# Substitutions in a minibinder against an Acinetobacter spore coat protein U domain

Our target is a spore coat protein U domain-containing protein from Acinetobacter.

Target sequence: MNKLVKTILSVVAFGGVVGIAHAEVETASLWGGGGGSQHPEGCTELCGSKSIPIEITIPKVCELKNVTTKITLNSTTGTGTGGFSVGANAAYNLLVDTDNRTSGTNNSALKYGTYSIPTTVTTKRGSNNVNLGSIKYNEPMTAGTSSLNDYSITVQTSGSLGISKPAGTYTDKYNISVYF

Starting minibinder: SDDSDHFKYNGKKPNPEDQKEIDDAMKYMVKKDLAYRRAKEAGSPDVEEKRKAFRKAKKHVDEVAERLIKELEQ

Co-folded model of the target and the binder:
Amino acid sequence: MNKLVKTILSVVAFGGVVGIAHAEVETASLWGGGGGSQHPEGCTELCGSKSIPIEITIPKVCELKNVTTKITLNSTTGTGTGGFSVGANAAYNLLVDTDNRTSGTNNSALKYGTYSIPTTVTTKRGSNNVNLGSIKYNEPMTAGTSSLNDYSITVQTSGSLGISKPAGTYTDKYNISVYF
Amino acid sequence: SDDSDHFKYNGKKPNPEDQKEIDDAMKYMVKKDLAYRRAKEAGSPDVEEKRKAFRKAKKHVDEVAERLIKELEQ
Repeated sequence: MNKLVKTILSVVAFGGVVGIAHAEVETASLWGGGGGSQHPEGCTELCGSKSIPIEITIPKVCELKNVTTKITLNSTTGTGTGGFSVGANAAYNLLVDTDNRTSGTNNSALKYGTYSIPTTVTTKRGSNNVNLGSIKYNEPMTAGTSSLNDYSITVQTSGSLGISKPAGTYTDKYNISVYF
Repeated sequence: SDDSDHFKYNGKKPNPEDQKEIDDAMKYMVKKDLAYRRAKEAGSPDVEEKRKAFRKAKKHVDEVAERLIKELEQ
């Protein structure tokens, strides 16, 4: 929970010094007795005008929520599902991957010693696919009162699962990384 | 198709070399983060060393991103 607050250390106002162009003192009258060529003679002038900046800085924060603890595949259908959610107050970068992924693909494997079961791992946000091993830059926040972006994970085996695979526990890991 | 797999600023993309640079920096940072998280989970004696490696990699990503943003603002 609170670890998302600790990842926002880079919140610095990088472009905030152009305020001189916006902090004009152009309304100041000529001082010293009211007699200026641009001011009504004998009228009360503005005695002074100042602007006081009021600001608050809201740091960037993100949080992983509703993360599936374990995806257990059905041994008959070879299918398992899971998910995770990202809560953030700014667009974020996302990388999802597996330990056993085939480079350049959404294919992975469950491993048990030297034995493996090939899988396809599908990650979606709504109708949009998120490819394994490819960075999704500037993932937008969902509009509305909820600040959670929900991702679904589907793991599907390919090929035979029956007697051709030795008995045992075949494993992989799905890794989620969220950054600003 | 979705083209959010490119670094962008104000709808502009960096050239292919700069895109590769930010991709590689980001992937390197993630690799260090994963190593740190696993060392922390295992109670490894080198956990602080891995935390520092992650922080250094994150700083490098931030530096590359900042440079690319300045170039794309022009």

Every structure and every effect on binding here is a computer model's prediction, and none is measured.

## Trial 1: D to L at position 2

We begin in a binder loop with D to L at position 2, where the aspartate has no lasting contact with the target. Predicted binding is essentially unchanged. The leucine finds no partner either, and a new salt bridge from binder D5 to target K136 brings no evident benefit. We keep the starting design.

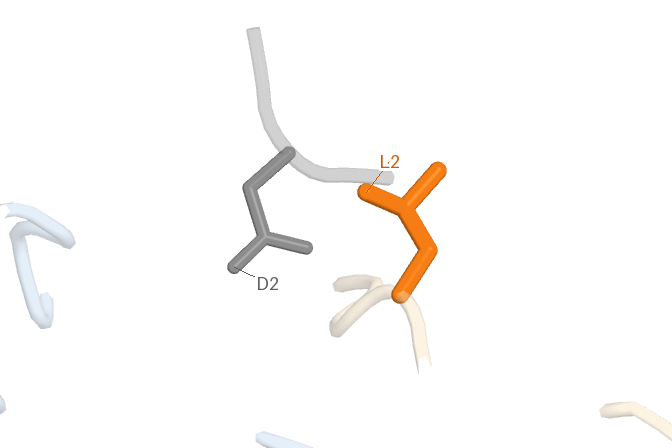
D to L at position 2, with the old binder laid onto the new pose: old side chain gray, new orange, and target residues, otherwise blue, too distant to draw. Here and below, any dashes link polar atoms that lie close in one sampled model; some don't hold up in repeat predictions, and the text doesn't count them.

## Trial 2: F to P at position 7, E to I at position 66

The binder's loop residue F7 rests against target Y137, while its E66, in helix 2, has no regular partner. With both substituted, the design is predicted to bind far worse and cannot be placed reliably on the target. Losing the aromatic contact may matter, but we cannot separate the two substitutions.

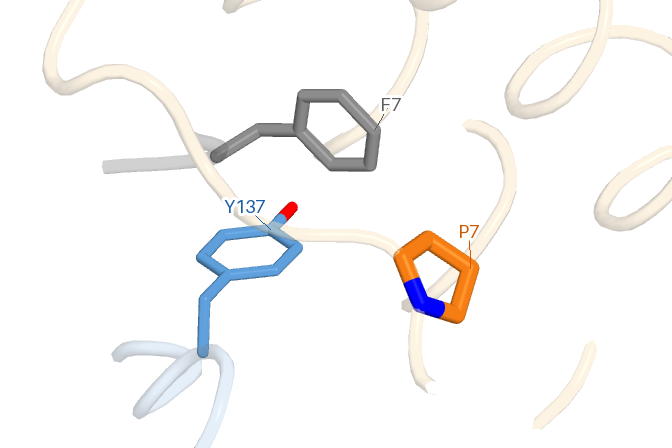
F to P at position 7 beside target Y137, with the variant laid onto the earlier pose.

## Trial 3: F to L at position 7, V to W at position 30

Here we replace F7, the partner of target Y137, together with V30 in helix 1, which nestles against target L95, S177 and Y179. This variant is expected to be a much weaker binder, and its placement is uncertain. Tryptophan may crowd those strand residues, though the missing phenylalanine ring could also contribute.

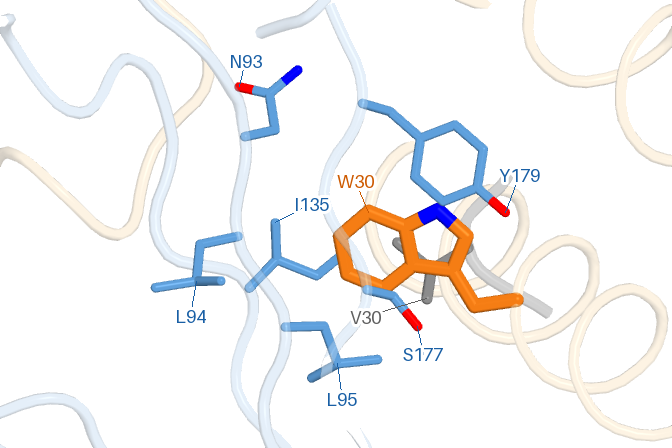
V to W at position 30, with target residues including L95, S177 and Y179.

## Trial 4: F to M at position 54

From the binder's helix 2, F54 touches target Y179. With methionine there, predicted binding stays about the same. The pose shifts and M54 holds no steady contact, suggesting that this ring is dispensable. The substitution is not carried forward.

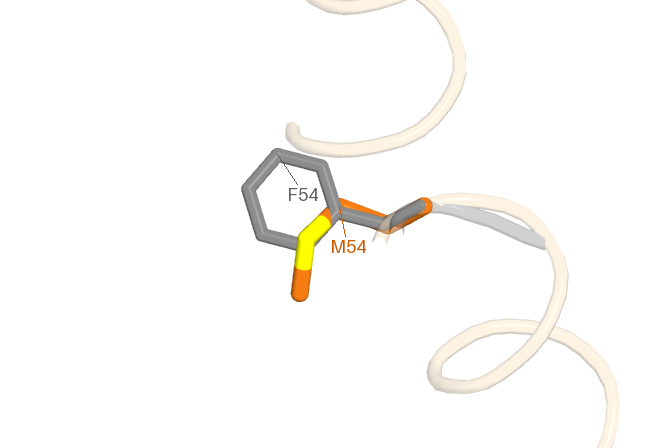
F to M at position 54, with the old binder laid onto the new pose and no target residue near enough to draw.

## Trial 5: D to Q at position 5, D to P at position 33

The binder's loop residue D5 only grazes target I135 and Y137, while its D33 lies against target Y179 and hydrogen bonds to it. Substituting both sharply reduces predicted binding and leaves no trustworthy pose. Proline lacks a backbone NH and may disrupt helix 1, although its effect is not isolated.

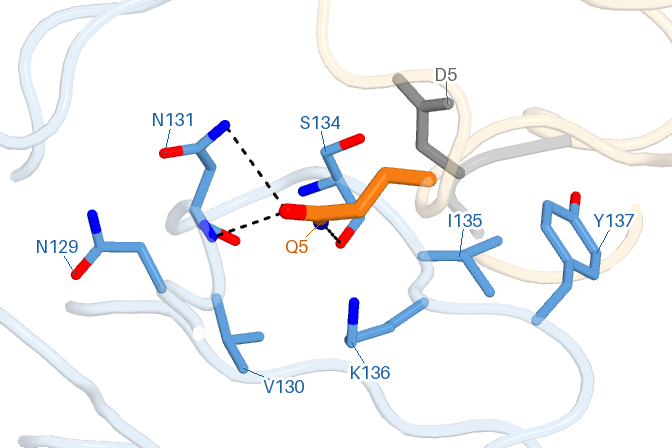
D to Q at position 5, with target residues including I135, K136 and Y137.

## Trial 6: E to V at position 66

We return to binder E66, which makes no sustained target contact. The valine variant is predicted to bind about equally well. V66 also stays unengaged, which probably explains the tolerance, and the starting sequence remains the best design so far.

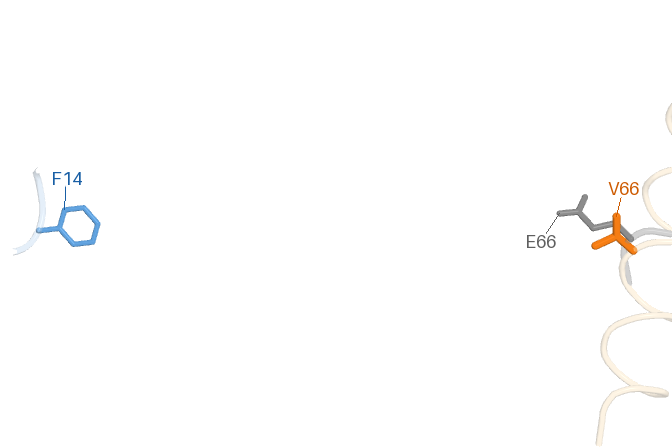
E to V at position 66, with target F14.

## Trial 7: D to N at position 5, M to I at position 29

Binder D5 brushes target I135 and Y137, and M29, in helix 1, leans on target Y179. After these substitutions we expect a far weaker binder, with no dependable pose to inspect. The lost charge, the branched isoleucine within the helix, or both could be responsible.

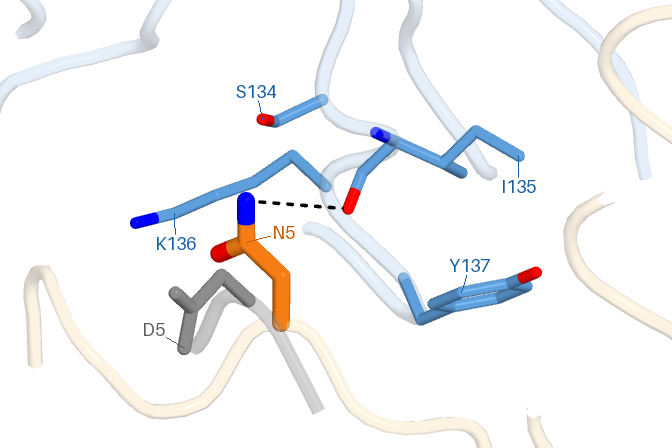
D to N at position 5, near target S134, I135, K136 and Y137.

## Trial 8: M to A at position 26

M26 reaches from the binder's helix 1 to target N93 and I135. With alanine, predicted binding is greatly reduced, and the binder's position becomes uncertain. Because this substitution comes alone, we can infer that the site probably needs a side chain long enough to reach the target.

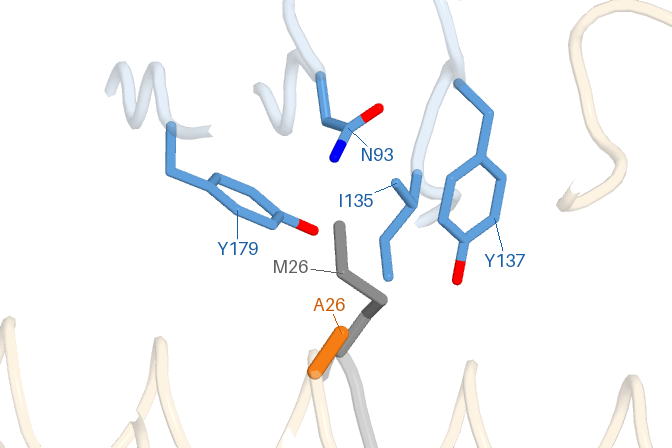
M to A at position 26, among target N93, I135, Y137 and Y179.

## Trial 9: I to M at position 22

One helical turn earlier, binder I22 sits against target Y137. Methionine leaves predicted binding about level. It meets the same ring, so either hydrophobic side chain seems to serve, and we retain isoleucine.

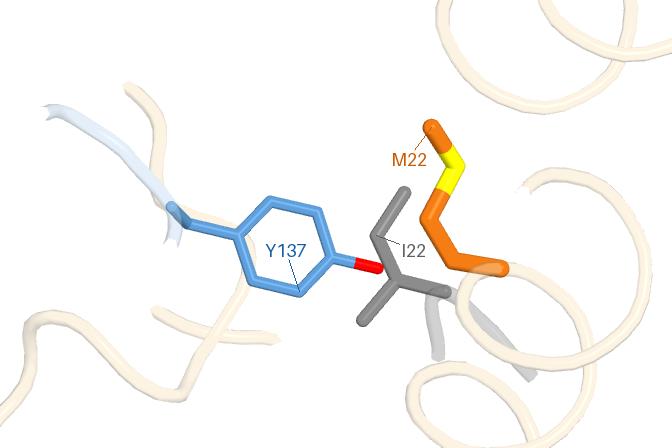
I to M at position 22, beside target Y137.

## Trial 10: V to L at position 30, F to K at position 54

Binder V30 contacts target L95, S177 and Y179, and binder F54 shares that tyrosine. The doubly substituted design is predicted to bind much worse and has no reliable placement. Leucine may fit poorly where valine sits, but tolerance of methionine at position 54 does not clear a charged lysine.

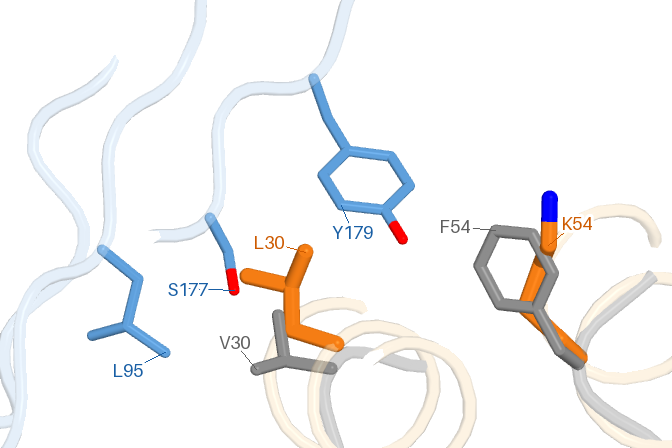
V to L at position 30 and F to K at position 54, with target L95, S177 and Y179.

## Trial 11: S to N at position 4

Back in the binder's loop, S4 hydrogen bonds to target K136 and pairs backbone to backbone with target Y137. With asparagine, predicted binding is improved.

N4 keeps the backbone pairing, lies against target K136 and Y137, and trades the K136 hydrogen bond for bonds to target E139 and the Y137 backbone. Its longer amide probably reaches partners that serine cannot. The salt bridge from binder D5 to target K136 also appears, though it gives no gain in trial 1. This becomes the best design so far.

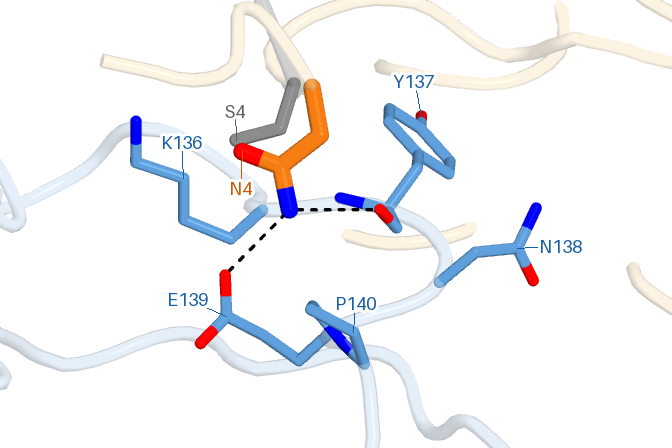
S to N at position 4, along target residues K136 through P140.

## Trial 12: N to A at position 4, L to A at position 34

Now we replace binder N4, with its contacts to target K136, Y137 and E139, and L34 in helix 1, which touches target N175. Predicted binding falls steeply, and no convincing pose emerges. Alanine offers neither the amide's hydrogen bonds nor leucine's bulk, so either loss could matter.

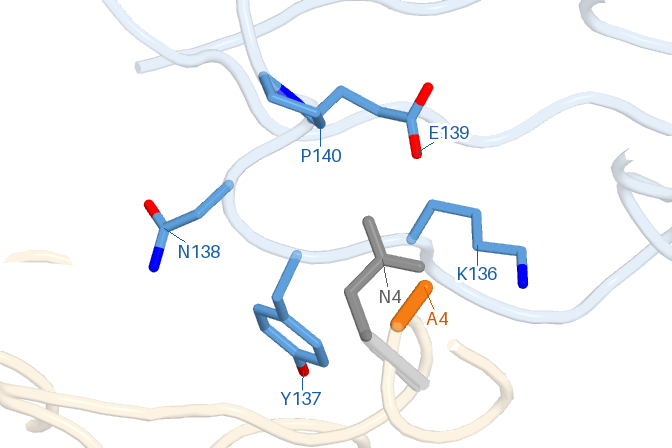
N to A at position 4 near target K136 through P140, with the variant laid onto the earlier pose.

## Trial 13: M to Y at position 29

In the N4 design, binder M29 rests on target Y179. The tyrosine variant is expected to be a much weaker binder. Y29 still meets that ring, but binder D33 and F54 no longer lie against it. The bulkier side chain may disturb its neighbours, though these lost contacts need not be the cause.

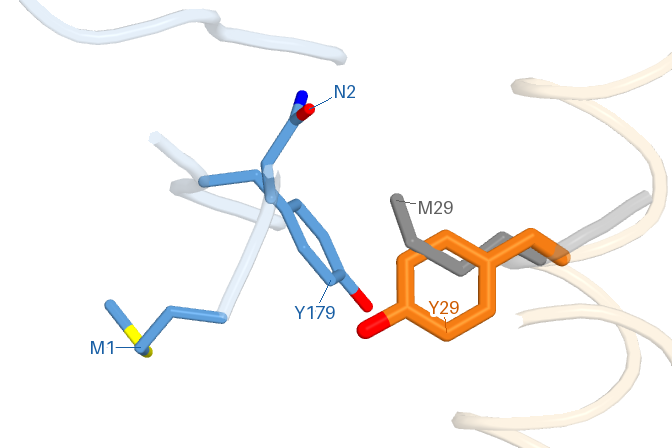
M to Y at position 29, with target M1, N2 and Y179.

## Trial 14: M to H at position 26, K to I at position 27

In helix 1 of the N4 design, M26 touches target N93 and I135, and K27 also meets that isoleucine. With both substitutions, the design is predicted to bind better.

Binder H26 contacts target I135, Y137 and Y179, hydrogen bonding to the last, while binder I27 stays against target I135. Meanwhile, binder D33 and F54 let go of target Y179. A polar ring plausibly suits the tyrosines, and isoleucine its hydrophobic partner, but neither earns the credit alone. Both join the best design so far.

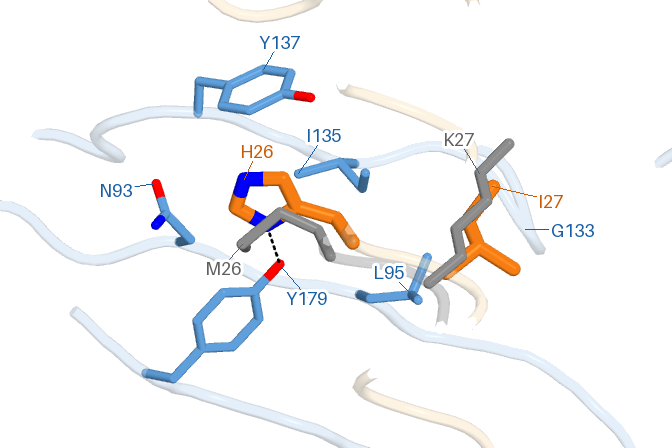
M to H at position 26 and K to I at position 27, with target residues including I135, Y137 and Y179.

## Trial 15: M to Y at position 29

Binder M29 still touches target Y179, and we try tyrosine again, now alongside H26 and I27. Predicted binding is roughly unchanged. Y29 keeps the contact, binder D23 gains one with target I135, and binder K58 hydrogen bonds to the backbone of target F180. Perhaps tyrosine costs less here because binder D33 and F54 have already disengaged. We keep methionine.

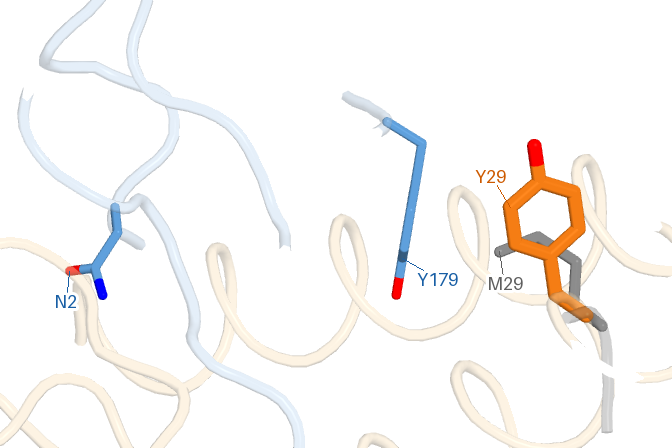
M to Y at position 29, with target N2 and Y179.

## Trial 16: M to Y at position 29, D to E at position 62

We again replace M29, the partner of target Y179, this time with D62 in helix 2, which has no persistent target contact. Predicted binding is reduced. Y29 meets the same target tyrosine, and E62 remains unengaged. Comparison with trial 15 points to the glutamate, at least alongside Y29, but the contacts do not explain why.

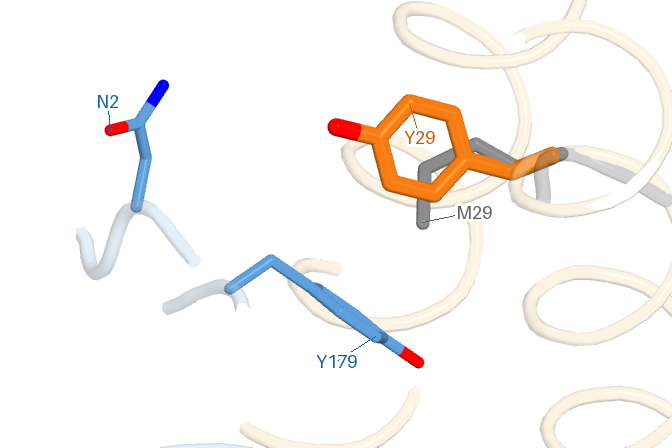
M to Y at position 29, beside target N2 and Y179.

## The final design and what this target wants

The best design overall comes from trial 14 and carries S to N at position 4, M to H at position 26 and K to I at position 27. It is expected to be a much stronger binder than the start, with a confidently modelled interface.

Final sequence: SDDNDHFKYNGKKPNPEDQKEIDDAHIYMVKKDLAYRRAKEAGSPDVEEKRKAFRKAKKHVDEVAERLIKELEQ

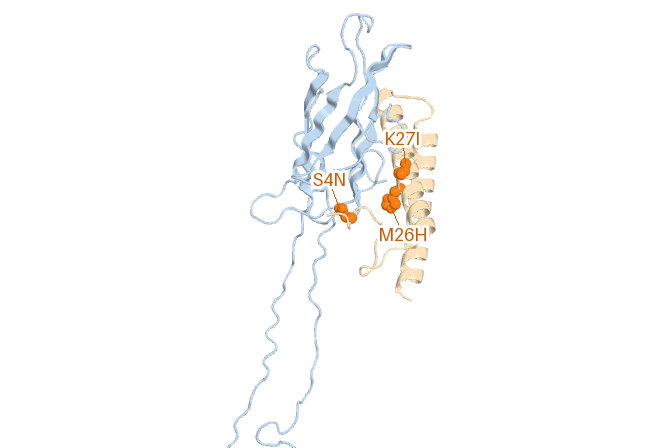
The final complex, with the target pale blue, the binder pale orange and the substituted side chains as orange spheres.

The predictions favor a binder that engages both the target loop from I135 to E139 and the strand surface around target Y179. At the loop, they favor a hydrogen-bonding amide at binder position 4. The final design also offers acidic D5 to target K136, and aromatic F7 and hydrogen-bonding D23 to target Y137. Between loop and strand, the preferred pair is a polar ring at position 26 with a hydrophobic residue at 27.

Along the strands, the binder retains flexible M29, compact V30 and hydrophobic L34. Its R38, never varied, forms a salt bridge with target D99 and a hydrogen bond with target N175, despite the like charge of target K173 nearby.

Binder positions 2, 22, 54 and 66 each tolerate the single substitution tried. The predictions argue against alanine at 26, and against tyrosine at 29, which is neutral at best. With less certainty, since these substitutions come in pairs, they also discourage enlarging V30, replacing F7 or D5, introducing proline, trimming N4 and L34, and lengthening D62.